# Fitting an antibody to the acidic loops of a DUF2442 protein

An acidic protein surface poses a chemical problem: covering a carboxylate strips away its water, a cost that must be repaid with hydrogen bonds or opposite charges. The target here, a DUF2442 domain-containing protein from Caldilineaceae, presents such groups on loops and helices, interspersed with aromatic and aliphatic side chains. The binder is an antibody Fv.

Target sequence: MLLHVTSVEVLDDFRLYVHFNNGEAGIADLMPELYGEVFEPLRNPDLFRKVYLTSRTIEWPNGADFAPEYLLSLVQNQEQVKA

Starting Fv: VH: EVQLVQSGPELKKPGASVKVSCKASGYTFINDYMNWVRQAPGQGLEWMGWIKTYSGKPTYADDFKGRFVFSLDTSVSTAYLQISSLKAEDTAVYYCERSSRDHNWGQGTLVTVSS VL: DIQVTQSPSSLSASVGDRVTITCITSTDGGWSANWYQQKPGKVPKLLISGGGRLQPGVPSRFSGSGSGTDFTLTISSLQPEDVATYYCLQALGKPSTFGQGTKVEIK

Co-folded model of the target and the binder:
């Protein structure tokens, strides 16, 4: 089954709570990812909270997105810390 | 060391096509964006759009929808810009630029279109 | 597309002067303006990202400020090596747009 994001919720401090179609879910801390012309604008909280779900992943109005597999890797690494 | 090395200058006639390459080295060619920027002689910078390296999905600025095509060959870590039906106004330096923490630019490729 | 207007289009100042370049956008950008420097015959170089974050190796005389639709690049004490054209970029959405550029010269 092709991995995709099924839901997203904006948390404080540039974090998201995300669900995947494989049953995984968790917090992705995106602060370390907000670099470059595409991602750094998301350090504006007003833009960050405008994330929306697409058919495969999440996206922001400026066109930023993440590979679903990369987003899951962030969740899994942080799950070890938060559990 | 991260490097973006572009193909050499091109001299073309109107109606021809050109393909500019941008070979990346010194980093892992994965979840990243490659931008293309144009600068006509004596003019400012124009952002043409980008391509996502993991999916090959391009995004074009409005003025660059149509004759301009971004593509990748991930086996050689190379991004391409193809311009078809060349016009004199396409004469410019074309830069690739990596959208990342380090903000690396290619050296630019001059494309000259003249009769 | 987002319209981005820089002012002035050119300026001439003396070594040691404070120089200010303004970038005005048609859409509220928060603090998301990047500033680039291009010296003649050279590739562009990012100086300042986002909310005024100075890039590594950029002298501290460069600073960025502003929010909403109004952004400013300041050179607190102009030096001879700062002769260049400066561009702002608002990278909020598709398409991203460069300002027209500001050419800075020494008197």

Residues are numbered sequentially along each chain, without an antibody numbering scheme. Each mutant is built from and compared with the template, meaning the best design so far. All structures and effects are computed predictions, and none has been confirmed by experiment.

## Mutant 1

Heavy-chain Y33G + light-chain S32A is expected to reduce affinity. The mutations remove an aromatic ring from CDR-H1 and a hydroxyl from CDR-L1. Neither the starting Fv nor the mutant docks convincingly, so contacts cannot explain the difference, and the template stays.

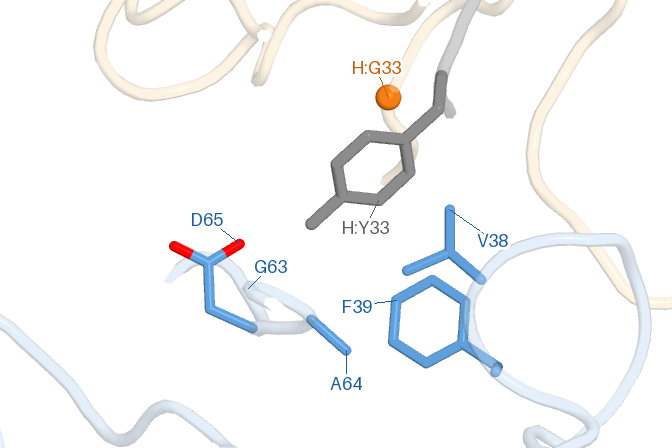
Heavy-chain Y33G near the target's Val38, Phe39 and Asp65, with the old side chain gray, the new one orange and target residues blue. The close-ups each come from a single predicted structure, whose polar contacts are dashed; the text goes by what most predictions agree on, which may be fewer bonds.

## Mutant 2

Heavy-chain W50I is predicted to boost binding and becomes the template. The Fv now adopts a defined pose, although Ile50 in CDR-H2 makes no consistent target contact. Replacing the bulky indole may let neighboring loops settle against the target.

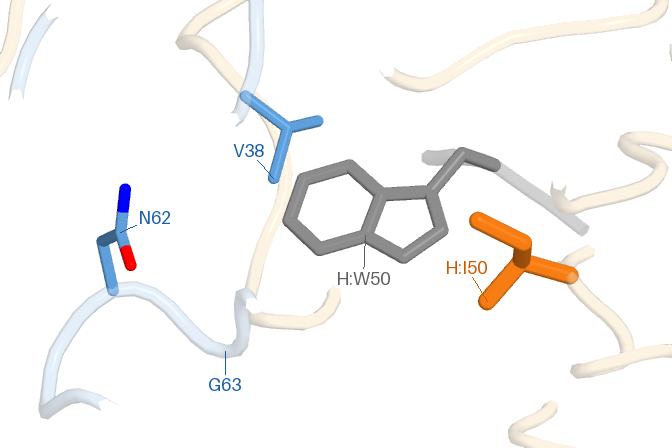
Heavy-chain W50I with the target's Val38, Asn62 and Gly63.

## Mutant 3

Heavy-chain H103R is expected to reduce affinity and is discarded. In the template, this CDR-H3 histidine hydrogen-bonds to the target's Glu37; with arginine, no reliable pose emerges. A positive charge looks attractive beside glutamate, but the longer side chain may not fit where the imidazole does.

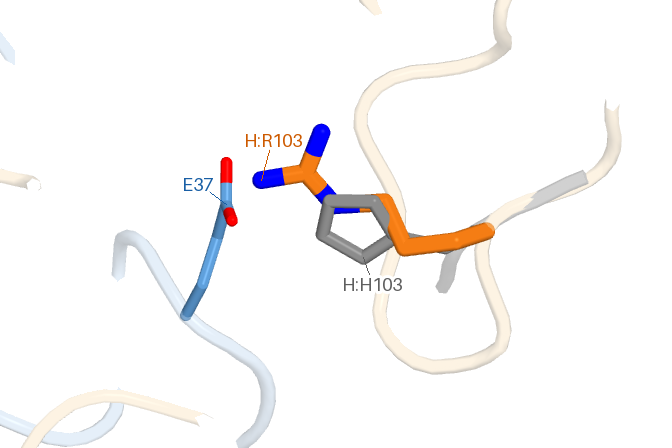
Heavy-chain H103R overlaid on the template pose beside the target's Glu37.

## Mutant 4

Heavy-chain R101K + light-chain G93T is predicted to diminish binding sharply, and the template stands. Arg101 in CDR-H3 forms a salt bridge with the target's Glu33 and lies against its Tyr35 and Phe39, whereas Gly93 in CDR-L3 only grazes the target's Asn62. The mutant has no dependable pose. Losing the flat guanidinium, which suits both carboxylates and aromatic rings, is the likelier cause, though the mutations are not separated.

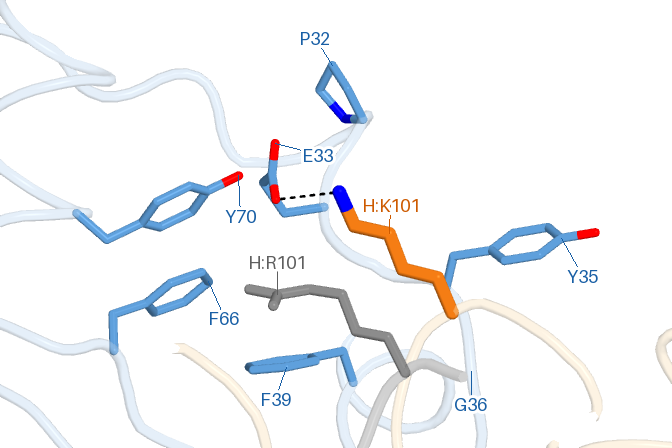
Heavy-chain R101K with the target's Glu33, Tyr35 and Phe39.

## Mutant 5

For heavy-chain Y54H + S100Y + R101K, the expected effect is reduced affinity, so none is kept. His54 in CDR-H2 retains the tyrosine's hydrogen bond to the target's Asp65 but loses its packing on Arg56 and Pro68. Tyr100 in CDR-H3 reaches the target's Phe66 while giving up serine's backbone hydrogen bond to Glu37. Lys101 keeps the salt bridge and bonds to the target's Tyr70, but leaves Phe39.

Heavy-chain Glu97 also approaches the target's Glu37, a potentially repulsive pairing. No single mutation can be blamed.

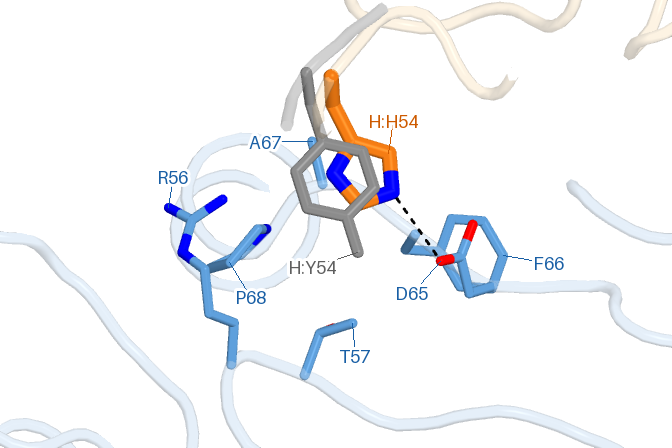
Heavy-chain Y54H with the target's Arg56, Asp65, Ala67 and Pro68.

## Mutant 6

Heavy-chain Y33H + light-chain G30L is expected to enhance affinity, and both enter the template. His33 keeps a hydrogen bond to the target's Asp65 side chain, though not tyrosine's additional bond to its backbone. Light-chain position 30 in CDR-L1 makes no lasting contact before or after.

Nearby, heavy-chain Tyr54 gains packing on the target's Phe66, and heavy-chain Arg101 gains bonds to the backbone of its Glu33 and Glu37, while a few other contacts lapse. The smaller ring may improve seating, but leucine could also contribute.

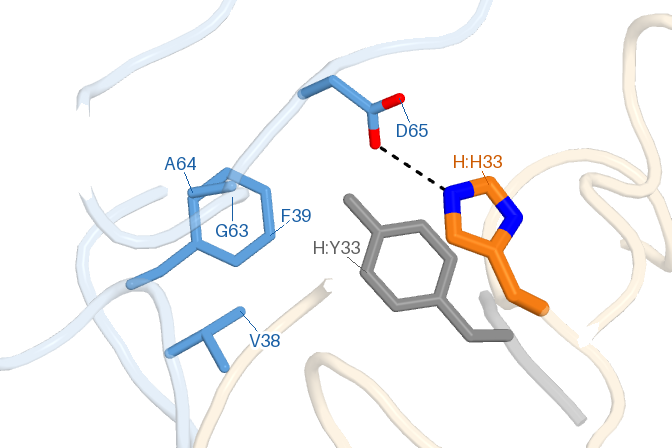
Heavy-chain Y33H with the target's Val38, Phe39 and Asp65.

## Mutant 7

Heavy-chain Y54N + light-chain L92Y is predicted to diminish binding greatly and is dropped. Tyr54 bonds to the target's Asp65 and spreads across Thr57 and the stretch from Asp65 to Pro68, while Leu92 in CDR-L3 merely brushes the target's Asn62. No credible pose remains. Asparagine can hydrogen-bond but probably cannot replace that broad ring surface; the larger light-chain residue may also interfere.

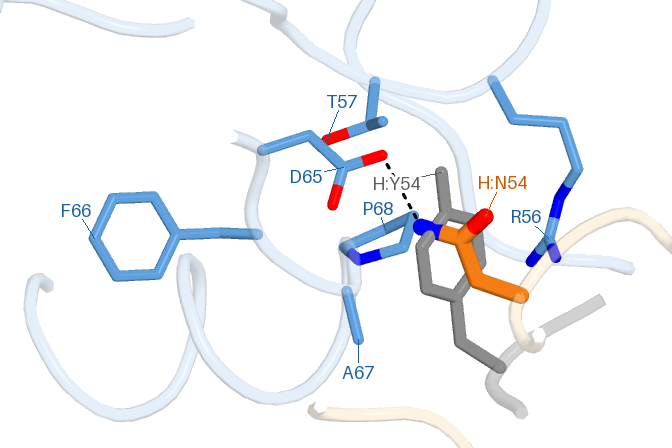
Heavy-chain Y54N with the target's Thr57, Asp65, Phe66 and Pro68.

## Mutant 8

With light-chain N34K + R53Q, affinity is expected to fall steeply, leaving the template unchanged. Asn34 in CDR-L1 hydrogen-bonds to the target's Glu37, and Arg53 in CDR-L2 forms a salt bridge with its Glu40. The mutant cannot be placed with confidence. Glutamine gives up the charge pairing, and lysine may be too long for asparagine's place, so either could be responsible.

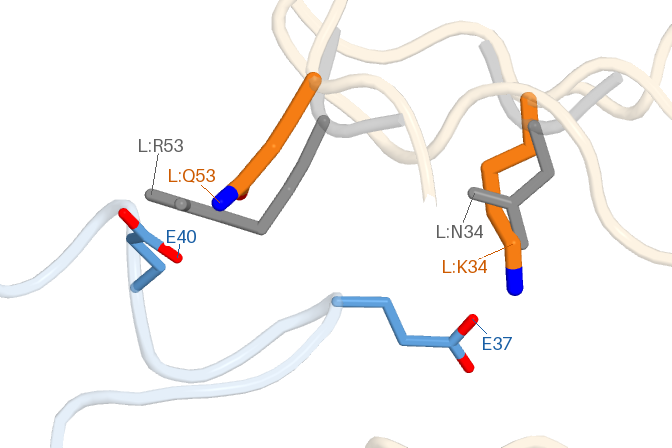
Light-chain N34K + R53Q overlaid on the template pose with the target's Glu37 and Glu40.

## Mutant 9

Heavy-chain S55G + light-chain G93S leaves predicted binding essentially unchanged and is not adopted. Position 55 in CDR-H2 skims the target's Arg56 as either residue, and Ser93 loses glycine's faint contacts with the target's Asn62 and Gly63. Both positions appear peripheral.

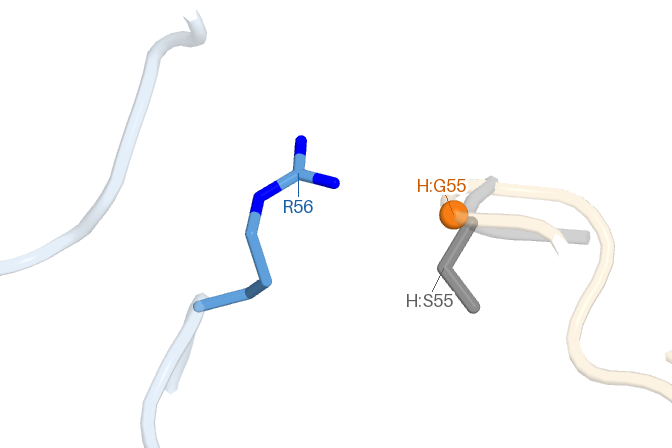
Heavy-chain S55G beside the target's Arg56.

## Mutant 10

Heavy-chain S55Q + light-chain G93M is expected to make little difference to affinity, so the template remains. Gln55 reaches far enough to hydrogen-bond to the target's Ser55, while Met93 finds no regular partner. A bond at the rim may only replace one made with water.

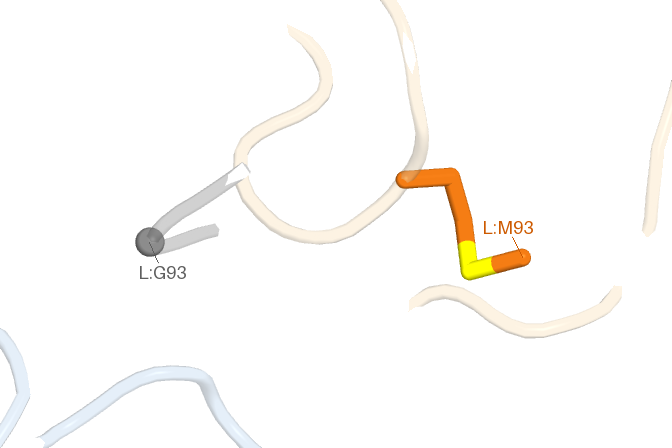
Light-chain G93M with the template overlaid on the mutant pose and no target residue near enough to draw.

## Mutant 11

Heavy-chain N31Y + S100H + light-chain G93T is predicted to boost binding, and all three carry forward. Ser100 offers just a backbone hydrogen bond to the target's Val38. His100 instead nestles against the target's Val38, Phe39 and Ala64 and bonds to both the side chain and backbone of Asp65. Imidazole seems well matched to this partly nonpolar, partly acidic patch.

Tyr31 in CDR-H1 rests on the target's Tyr70, as asparagine does, and light-chain Thr93 has no persistent contact. His100 shows the clearest structural gain, but its share is not isolated.

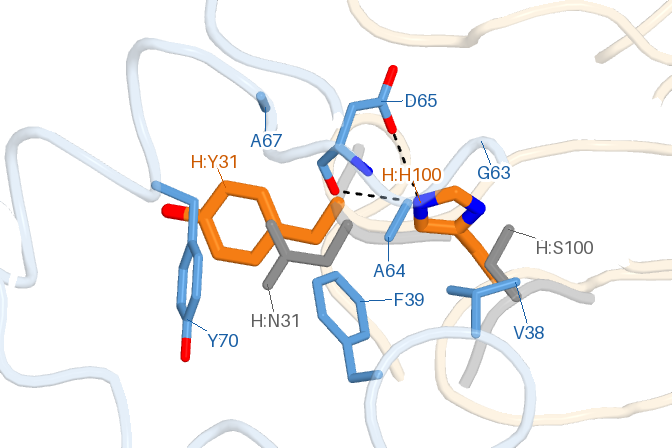
Heavy-chain N31Y + S100H with the target's Val38, Phe39, Asp65 and Tyr70.

## Mutant 12

Heavy-chain S99E + R101K is expected to reduce affinity and is set aside. Glu99 in CDR-H3 touches the target's Val38, where serine has no stable contact, but brings negative charge to an acidic surface. Lys101 preserves the salt bridge to the target's Glu33 yet loses arginine's hydrogen bond to Tyr35.

Heavy-chain His100 also slips off the target's Val38 and Phe39, and heavy-chain Glu97 nears its Glu37. All three Lys101 mutants fare worse in prediction, suggesting a need for arginine, although each carries other mutations.

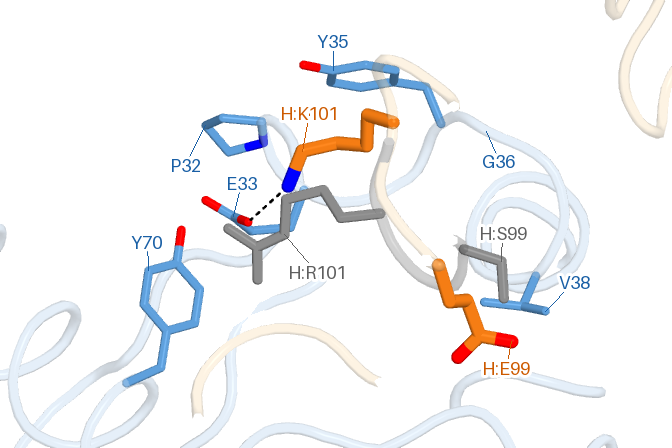
Heavy-chain S99E + R101K with the template overlaid on the mutant pose, near the target's Glu33, Tyr35 and Val38.

## Mutant 13

A large drop in binding is predicted for heavy-chain Y54D + H100L, which is rejected. Both original rings pack on the target and hydrogen-bond to its Asp65, and without them no trustworthy pose forms. Aspartate would put like charges together, and leucine's side chain cannot hydrogen-bond, so the target's carboxylate probably loses two partners at once.

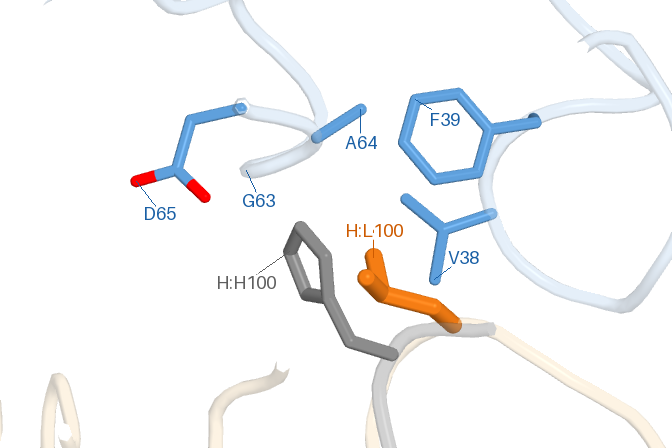
Heavy-chain H100L with the target's Val38, Phe39, Ala64 and Asp65.

## Mutant 14

Heavy-chain K52Y + light-chain W31T is expected to reduce affinity severely, and the template is retained. Lys52 in CDR-H2 forms salt bridges with the target's Glu59 and Asp65, while Trp31 in CDR-L1 leans on the target's Leu47. The mutant's pose is uncertain. It sacrifices both a positive charge and a large hydrophobic surface, and their costs cannot be separated.

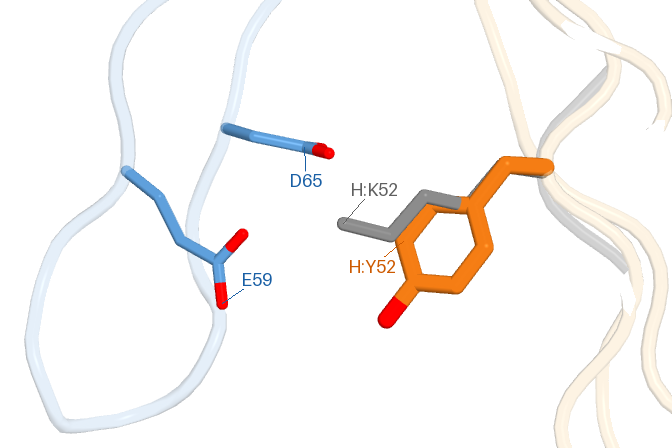
Heavy-chain K52Y overlaid on the template pose with the target's Glu59 and Asp65.

## Mutant 15

Heavy-chain Y31I is predicted to diminish binding, so tyrosine stays. Isoleucine still contacts the target's Tyr70, while neighboring heavy-chain Ile30 moves from the target's Glu69 to Ala67. This single mutation shows that the side chain matters even when its partner is unchanged. A flat ring may meet Tyr70 better than a branched aliphatic group does.

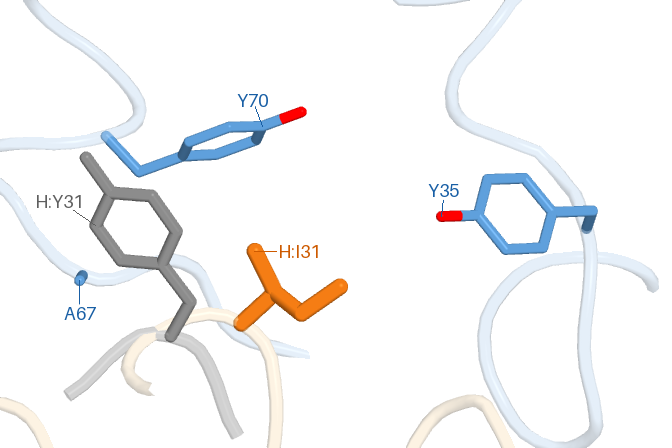
Heavy-chain Y31I with the target's Tyr35, Ala67 and Tyr70.

## Mutant 16

Restoring two starting residues through heavy-chain Y31N + H33Y is expected to reduce affinity markedly, and neither is kept. Asn31 no longer holds the target's Tyr70. Tyr33 adds packing on the target's Val38 and a bond to the Asp65 backbone, but heavy-chain His100 loses Val38 and heavy-chain Tyr54 loses the target's Phe66. Heavy-chain Glu97 again approaches the target's Glu37. The larger ring at position 33 may gain its contacts at its neighbors' expense.

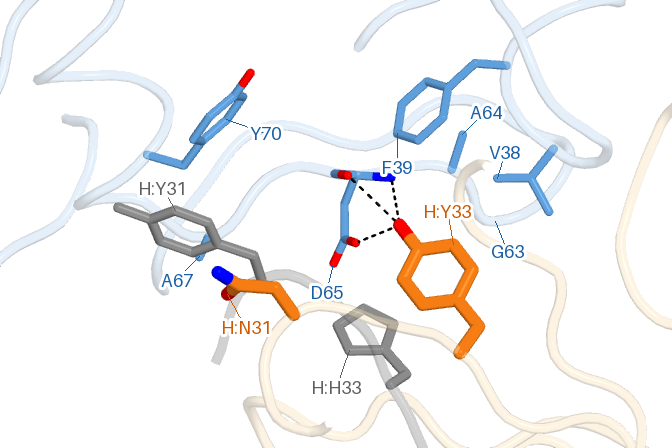
Heavy-chain Y31N + H33Y with the target's Val38, Asp65 and Tyr70.

## Mutant 17

Heavy-chain S55Q alone has no appreciable effect on predicted affinity and is not retained. Glutamine bonds to the target's Ser55 and turns serine's glancing contact with the target's Arg56 into packing. As in mutant 10, extra contact at this edge brings no evident benefit.

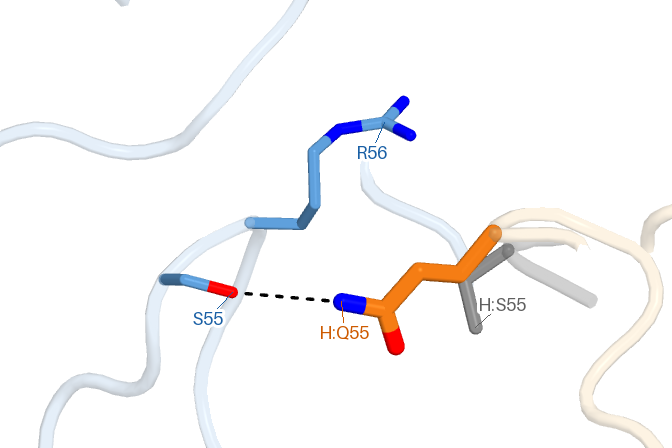
Heavy-chain S55Q with the target's Ser55 and Arg56.

## Mutant 18

Heavy-chain H33Y + light-chain L92F is predicted to diminish binding substantially, so the template holds. Tyr33 adds contacts with the target's Val38, Phe39 and Asp65 backbone, but Phe92 only grazes the target's Pro41 and Asn62, whereas leucine packs on Asn62. The pose shifts: heavy-chain Tyr54 loses its hold on the target's Arg56 and Thr57, and heavy-chain Glu97 nears the target's Glu37. Either enlargement could displace the Fv, though the parallel with mutant 16 points toward Tyr33.

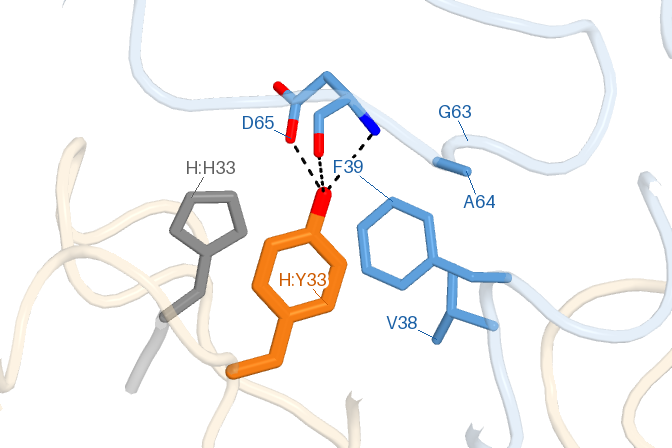
Heavy-chain H33Y with the target's Val38, Phe39 and Asp65.

## The resulting design

Mutant 11 is the best design overall, carrying heavy-chain N31Y + Y33H + W50I + S100H and light-chain G30L + G93T. It is predicted to bind far better than the starting Fv, although confidence in its modelled interface is only moderate.

Final Fv: VH: EVQLVQSGPELKKPGASVKVSCKASGYTFIYDHMNWVRQAPGQGLEWMGIIKTYSGKPTYADDFKGRFVFSLDTSVSTAYLQISSLKAEDTAVYYCERSHRDHNWGQGTLVTVSS VL: DIQVTQSPSSLSASVGDRVTITCITSTDGLWSANWYQQKPGKVPKLLISGGGRLQPGVPSRFSGSGSGTDFTLTISSLQPEDVATYYCLQALTKPSTFGQGTKVEIK

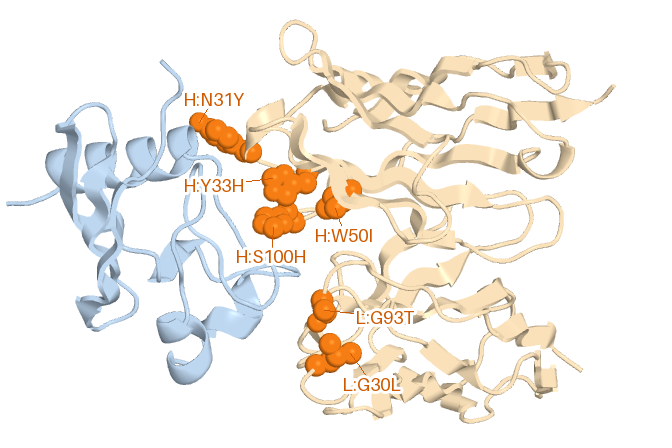
The whole final complex, with the target pale blue, the binder pale orange and side chains that differ from the start as orange spheres.

## What this target wants

The predictions favor a cluster of hydrogen-bond donors around the target's Asp65: heavy-chain His33, Lys52, Tyr54 and His100. Lys52 also pairs with the target's Glu59, and the rings of Tyr54 and His100 cover nonpolar surface. Heavy-chain position 31 favors an aromatic ring against the target's Tyr70, and position 50 favors isoleucine over tryptophan.

Along the target's other acidic stretch, the preferred partners are heavy-chain Arg101 for Glu33 and Tyr35, compact heavy-chain His103 and light-chain Asn34 for Glu37, and light-chain Arg53 for Glu40. Light-chain Trp31 and Leu92 add packing on the target's Leu47 and Asn62. Many of these preferences rest on combined mutations and remain inferences.

The predictions argue against long cations in place of the compact donors at the target's Glu37, lysine at heavy-chain 101, and added or closely approaching carboxylates. They also disfavor losing tyrosine at heavy-chain 54 or enlarging heavy-chain 33 and light-chain 92. Heavy-chain 55 and light-chain 93 appear tolerant but offer little to gain.